Substitutions in a minibinder against a DUF4180 domain-containing protein

A phenylalanine on one of the target's helices offered an aromatic packing surface, in a site that also held leucines, glutamates and arginines. The target was a DUF4180 domain-containing protein from the Terrabacteria group, possibly a single domain of it, and the binder had 93 residues. All structures and binding outcomes here were computed, and none came from an assay.

Target sequence: MELKVVEKNKQRIVEVLSSEVVIKTPQDALDLIAEVGGYEANGVILQEHHFTPDFFELRSGVAGEILLKFSNYRVKMAVIGQFEKYKSNSLRAFIRESNRGREVFFVPDRETAISKIAG

Starting binder sequence: SEQEELKKEARYLIKEANKLIQIYDDIQENGGSREELIKLGKEMKKVKDRLKDVIDAINNHPEFDDQVLGYRLKMLYPIVKGLLESVEFELSQ

Computed backbone of the complex, before any changes:
């Protein structure tokens, strides 16, 4: 797994640079959270393609199981992608409201991801 | 018990929220009257407020042991809130 540490506003953020899927199961999320903790970071930046497609099908339950792990360990997450392609009203609403919060962000680029986590 | 009562309310609200989301999706896909949209908004507001109340109650109950159920509510609240905002915007047009 290719990782990079980014610093902003005295916060450390782990950026995942891998080309393949890295989170398929809640255990994969726990493994990544452990890596993030090893870098003394409080946030992680992922890309849309780092998840299986069922993450973005809210009714699958996959997003809930994964996001619960990040919430429990207080690790912020930003996902870089082009989310306007999704037609689900529930997903669109979840993304919109998540971006107004402080825990998980769905953003179009790296700079926005860093700014949201470090805010 | 307090915990079991919270779990029953949580399960009820998950079912109600999903039903209202489906009604919203149906209206968006097939069309619906302004009256149907008004009724949906009223029901969504009730569910949104109850979701917040139950989420707050769970947060104040450190012995609550069903983290998955609790988190399902936490995910549904912003969804219902966001869709309600969309309904209110449509009604304002």
């Amino acid at each position: 797994m290719e990782l990079k540490v980014v610093e902003k506003n005295k916060q450390r953020i782990v950026e995942v640079l891998s080309s393949e899927v890295v989170i398929k199961t809640p255990q994969d999320a726990l493994d990544l959270i452990a890596e993030v903790g090893g870098y003394e970071a409080n946030g992680v930046i992922l890309q849309e393609h780092h998840f299986t497609p069922d993450f973005f099908e809210l009714r699958s339950g996959v997003a809930g199981e994964i996001l619960l792990k990040f919430s429990n360990y207080r690790v912020k997450m930003a996902v870089i992608g082009q989310f306007e392609k999704y037609k689900s009203n529930s997903l669109r609403a979840f993304i919109r409201e998540s971006n107004r919060g402080r825990e998980v962000f769905f953003v179009p680029d790296r700079e926005t991801a860093i700014s949201k986590i470090a805010g | 018990s307090e915990q079991e009562e919270l779990k029953k309310e949580a399960r009820y609200l998950i079912k109600e929220a999903n039903k209202l989301i489906q009604i919203y999706d149906d209206i968006q896909e097939n069309g619906g009257s302004r009256e149907e949209l008004i009724k949906l908004g009223k029901e969504m507001k009730k569910v949104k407020d109850r979701l917040k109340d139950v989420i707050d109650a769970i947060n104040n109950h450190p012995e609550f042991d069903d983290q998955v159920l609790g988190y399902r509510l936490k995910m549904l609240y912003p969804i219902v809130k966001g869709l309600l905002e969309s309904v209110e915007f449509e009604l304002s047009q």

In the starting model, the binder's third helix supplied most of the interface, with Met75 and Ile79 against that phenylalanine, target Phe94. From the binder's first helix, Tyr24 and Asp25 reached target Asn89. Each variant was made from the best design so far and compared with it.

K81E in the binder greatly weakened predicted binding to the target. Lys81, on the third helix, had formed a salt bridge with target Glu97 while lying near target Arg100. The variant could not be placed with confidence, so repulsion between the new glutamate and Glu97 was a plausible cause but only an inference.

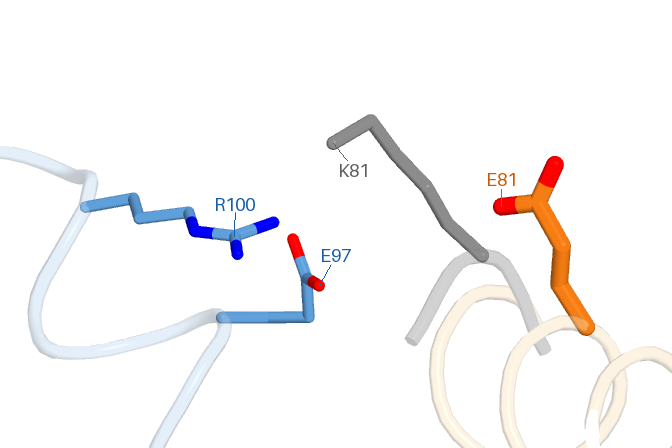
K81E beside target Glu97 and Arg100, with the old side chain in gray, the new one in orange and target residues in blue. In every panel, a dashed line is a polar contact in that particular model; a bond that most other predictions lack is treated as absent in the text.

When the binder took on Q67M, Y71W and I79T, the result was a large predicted loss of binding. Along the third helix, Gln67 had hydrogen-bonded to target Asn72, Tyr71 had rested against target Gly64, Leu67, Leu68 and Ser71, and Ile79 had met target Ser90 and Phe94. No reliable complex emerged. A bulkier ring at 71 or a polar group at 79 may have disturbed packing, but the effects could not be separated.

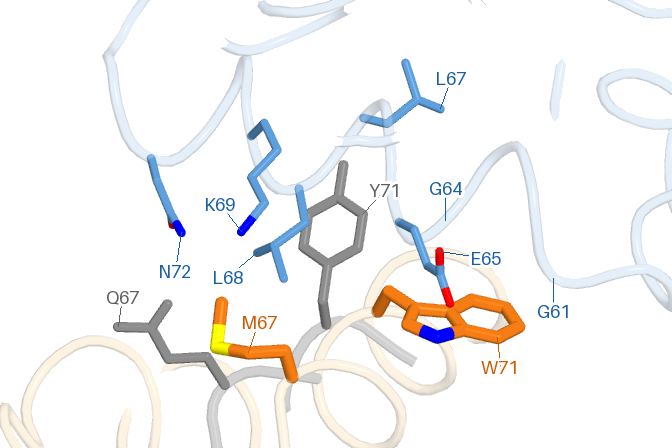
Y71W and Q67M near target Gly64, Leu67, Leu68 and Asn72.

With S86D, predicted binding went up. Ser86, late in the binder's third helix, had only grazed target Arg96, whereas aspartate formed a salt bridge with it. A short acidic side chain apparently turned a marginal contact into a useful charge pair. S86D was carried forward.

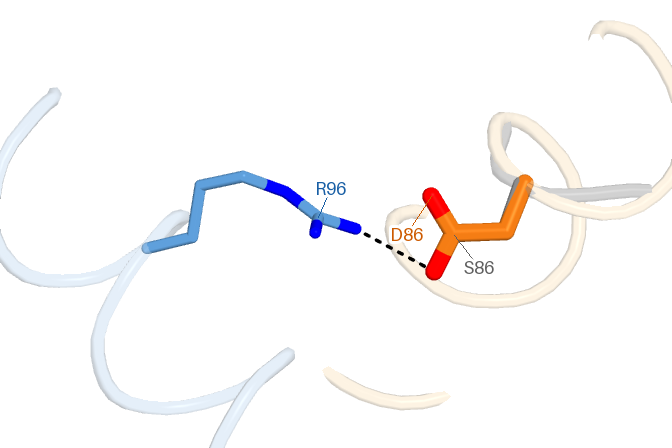
S86D beside target Arg96.

D25I, Y71F and E85S together sharply weakened modelled binding. They removed the binder's Asp25 hydrogen bond to target Asn89, the hydroxyl of its Tyr71, and its Glu85 salt bridge to target Arg100. Glu85 had also lain near the like charge of target Glu97, but any relief from that repulsion seemed outweighed. The variant's position was uncertain, and no single substitution could be blamed.

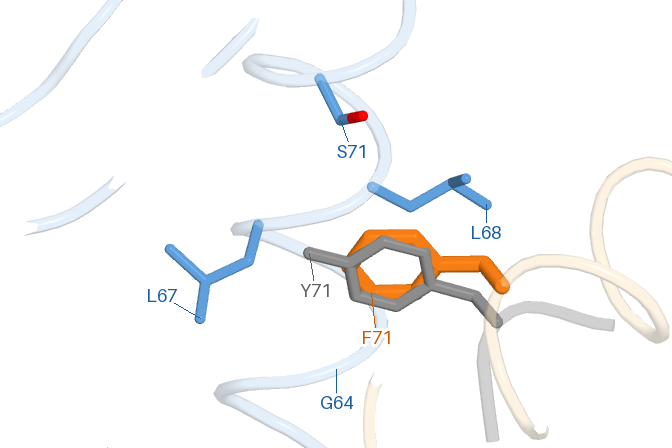
Y71F among target Gly64, Leu67, Leu68 and Ser71.

Giving the binder D25R, Q67E and I79T brought a large computed loss of binding. Two of these altered the hydrogen-bond partners of target Asn89 and Asn72, reversing the charge at binder position 25 and adding one at 67. The third again put a hydroxyl where isoleucine had met target Phe94. Without a dependable structure, any of them could have been responsible.

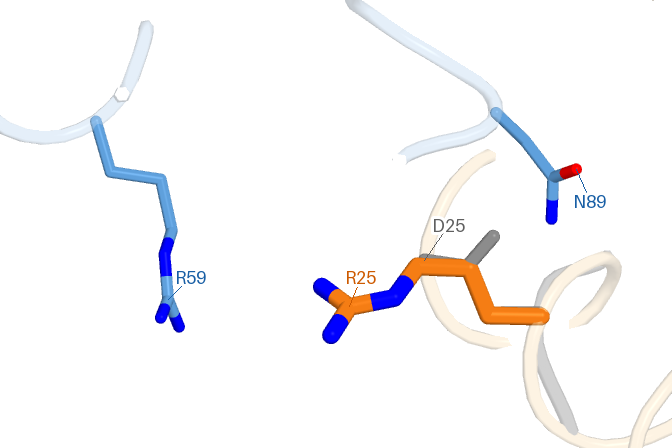
D25R near target Arg59 and Asn89, with the variant laid onto the earlier design's pose.

For V68L, predicted binding rose. Valine at this third-helix position had scarcely reached the target's Leu68, while the longer leucine packed against both that residue and target Glu65. The added nonpolar contact probably explained the gain. Elsewhere, binder Pro78 lost contact with target Phe94, and binder Lys81 no longer paired with target Glu97 or approached target Arg100. V68L was retained alongside S86D.

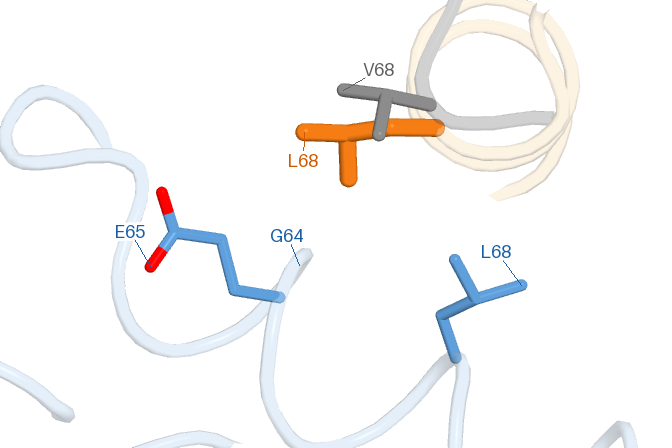
V68L beside target Gly64, Glu65 and Leu68.

R72M, I79T and D86M in the binder were predicted to weaken binding severely. The methionines removed the charges behind two third-helix salt bridges, from Arg72 to target Glu65 and from Asp86 to target Arg96, and no trustworthy pose was found. I79T had now appeared in three much poorer variants, which cast suspicion on threonine beside target Phe94 without isolating its effect.

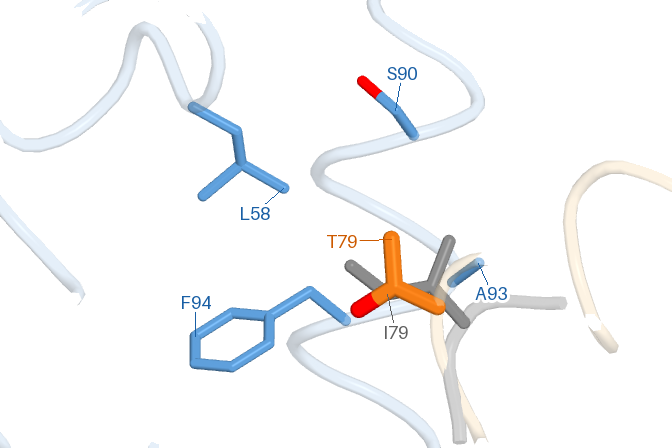
I79T among target Leu58, Ser90, Ala93 and Phe94.

When the binder took on D86W alone, the result was a loss of predicted binding. Tryptophan gave up the salt bridge to target Arg96 and found no lasting contact in exchange, while binder Lys81 again approached the like charge of target Arg100. Position 86 thus appeared to benefit from negative charge more than from bulk.

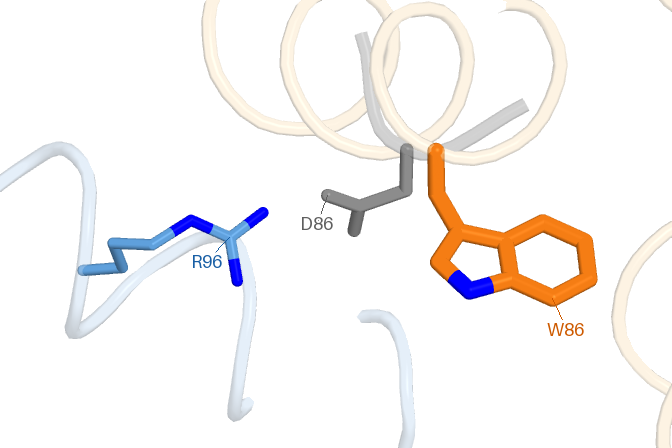
D86W beside target Arg96.

With G82K, computed binding went down. Gly82, on the third helix, had made a backbone hydrogen bond to target Arg96. Lysine instead lay against target Ala93 and Arg96, bringing two positive charges together, and the salt bridge from binder Asp86 disappeared. A new contact between binder Ile21 and target Ser90 evidently did not compensate.

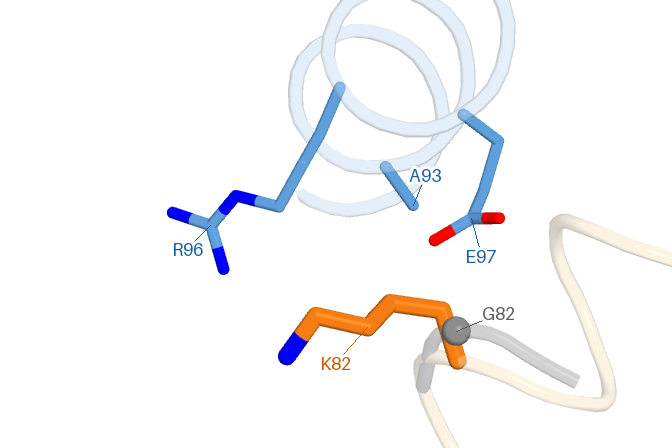
G82K near target Ala93, Arg96 and Glu97.

N18L, Q22D and R72I greatly weakened predicted binding. On the binder's first helix, two faint contacts with target Arg59 became a backbone hydrogen bond from Leu18 and a salt bridge from Asp22. On the third, Ile72 made no stable contact where arginine had paired with target Glu65. That pair may have mattered more than the gains at Arg59, although R72I was not examined alone.

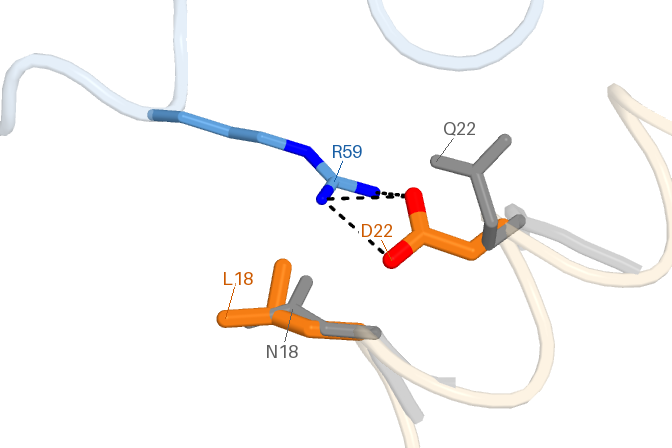
Q22D and N18L beside target Arg59.

Introducing N18W, Y24S and D25L produced a large loss of modelled binding. All three lay on the binder's first helix, where Asn18 had brushed target Arg59, and Tyr24 and Asp25 had held target Asn89 by packing and a hydrogen bond. The complex could not be modelled confidently. Losing the hold on Asn89 was one possible cause, and the bulk of tryptophan was another.

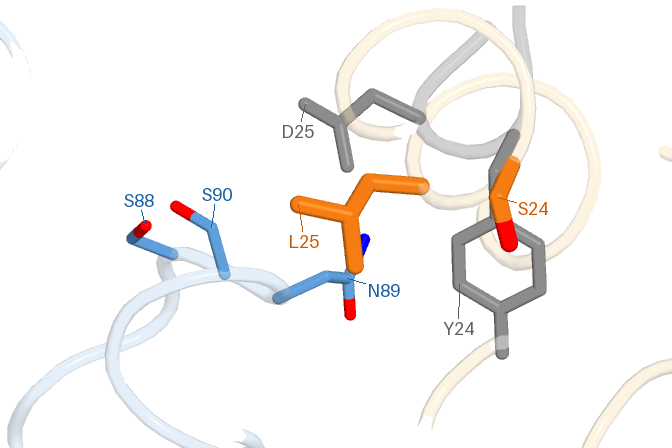
D25L and Y24S near target Ser88, Asn89 and Ser90, with the variant superimposed on the earlier design's pose.

For G82W, predicted binding fell. Tryptophan rested on target Ala93 and Arg96 but lacked the backbone hydrogen bond that glycine had made. Binder Ile79 gained contact with Ala93, while binder Leu83 lost its packing against target Asn89 and Ala93. Because an uncharged residue also did harm here, crowding seemed a more general explanation than charge alone.

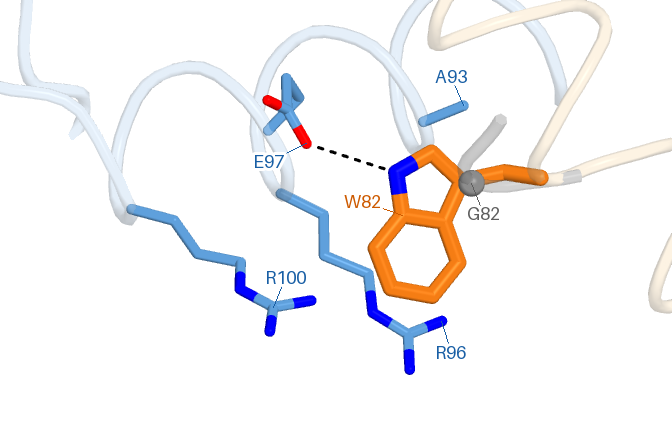
G82W among target Ala93, Arg96, Glu97 and Arg100.

L83Y in the binder sharply weakened computed binding. Leu83, on the third helix, had fitted against target Asn89 and Ala93, and with tyrosine there the binder had no well-defined placement. This single substitution suggested that the space suited a medium aliphatic side chain and could not accommodate a longer, rigid ring with a polar tip.

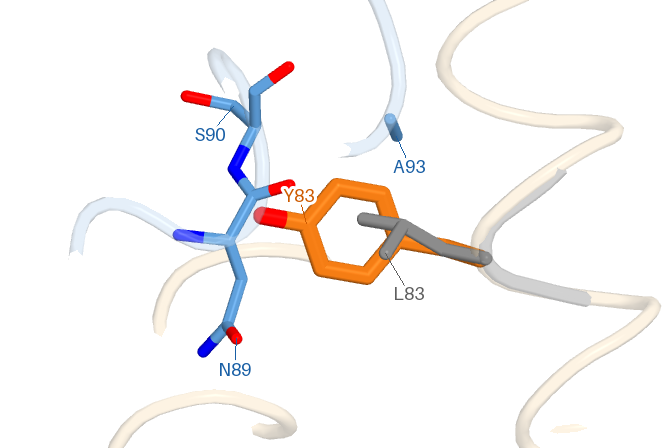
L83Y near target Asn89, Ser90 and Ala93, with the variant overlaid on the earlier design's pose.

When the binder took on Y24Q, R72N and D86S, the result was a large predicted loss of binding. Gln24 only skimmed target Asn89, and the salt bridges to target Glu65 and Arg96 both vanished, as did the backbone hydrogen bond of binder Gly82. Binder Gln28 gained a hydrogen bond to Asn89. Undoing the favorable S86D probably contributed to the decline, though its share was unknown.

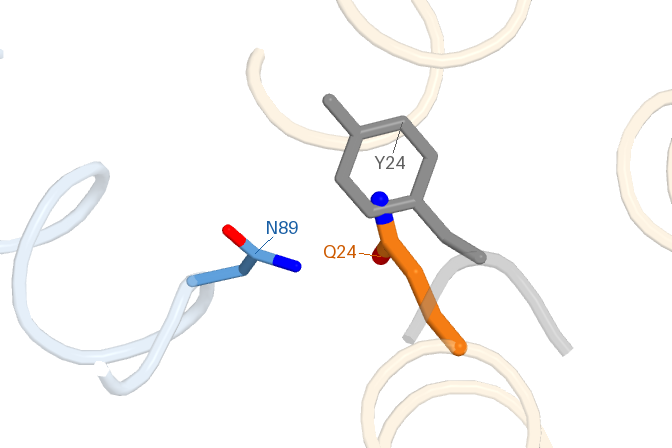
Y24Q beside target Asn89.

With Q67L, P78R and I79V, predicted binding went up. Binder Leu67 kept the packing against target Leu68 but gave up the hydrogen bond to target Asn72. Arg78 lay against target Phe94 as well as Glu97, and Val79 preserved the contacts with target Ser90 and Phe94. Binder Lys81 packed against Glu97 and recovered its salt bridge there, though it again neared target Arg100. Replacing proline may also have steadied the third helix, but no substitution could be credited individually. All three were carried forward.

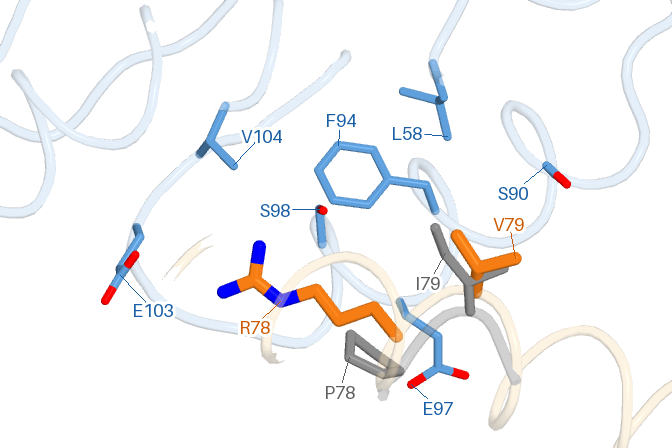
I79V and P78R with surrounding target residues, including Ser90, Phe94 and Glu97.

G82D in the binder greatly weakened modelled binding. Aspartate formed a salt bridge with target Arg96, but it also sat against target Ala93 and the like-charged Glu97. Packing was lost along the helix, between binder Tyr71, Arg78 and Lys81 and target Ser71, Phe94 and Glu97, respectively. Basic, aromatic and acidic replacements had all fared worse than glycine, suggesting that the helix needed to approach the target closely here.

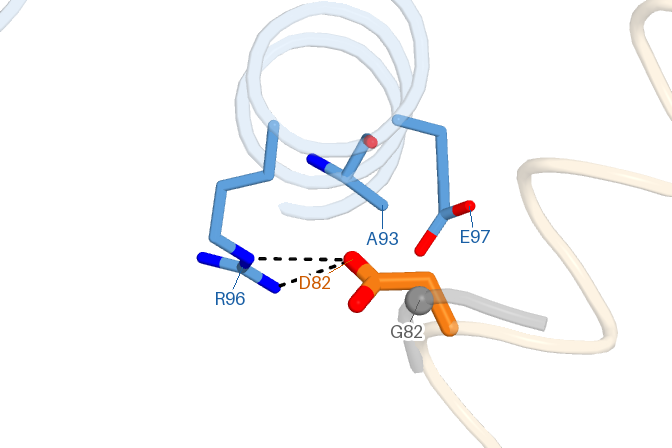
G82D near target Ala93, Arg96 and Glu97.

Giving the binder K81N resulted in essentially no change in predicted binding. Asparagine replaced the packing and salt bridge at target Glu97 with a hydrogen bond, and removed a positive charge from beside target Arg100. These effects may have roughly cancelled. Position 81 therefore tolerated a neutral polar residue, unlike the earlier glutamate, but the best design so far kept its lysine.

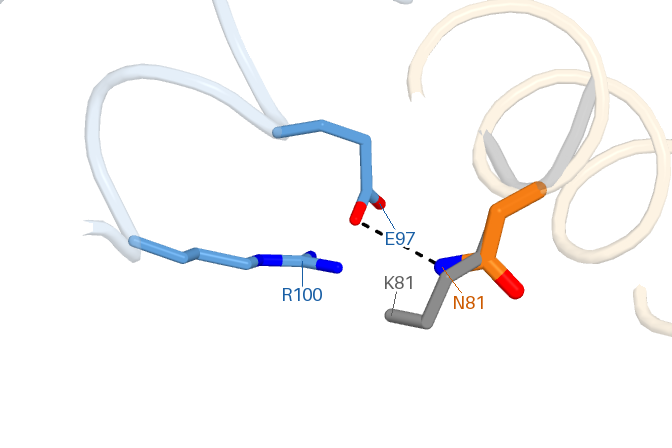
K81N beside target Glu97 and Arg100.

The best design overall combined Q67L, V68L, P78R, I79V and S86D. Its predicted binding was far better than that of the starting design, and its interface was modelled with confidence.

Final binder sequence: SEQEELKKEARYLIKEANKLIQIYDDIQENGGSREELIKLGKEMKKVKDRLKDVIDAINNHPEFDDLLLGYRLKMLYRVVKGLLEDVEFELSQ

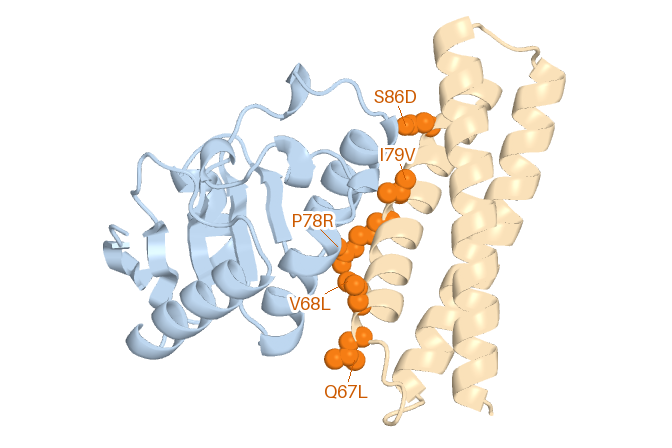
The whole final complex, with the target in pale blue, the binder in pale orange and side chains that differ from the start as orange spheres.

Overall, the predictions favored a binder helix with a largely nonpolar face. Its Leu67, Leu68 and Tyr71 covered the target surface around Gly64 and Leu68, its Met75, Val79 and Arg78 packed around target Phe94, and its Leu83 met target Asn89 and Ala93. Charge pairs accompanied this face, linking binder Arg72 to target Glu65, binder Glu85 to target Arg100, and binder Asp86 to target Arg92 and Arg96. Either lysine or asparagine served at position 81, opposite target Glu97, while Tyr24 and Asp25 on the first helix held target Asn89.

Single substitutions gave the clearest support for leucine at binder positions 68 and 83, glycine at 82 and aspartate at 86. The predictions disfavored glutamate at 81, every side chain tried at 82, tyrosine at 83 and tryptophan at 86. On the weaker evidence of combined substitutions, they also disfavored threonine at 79, removal of binder Arg72 and loss of the first helix's contacts with target Asn89.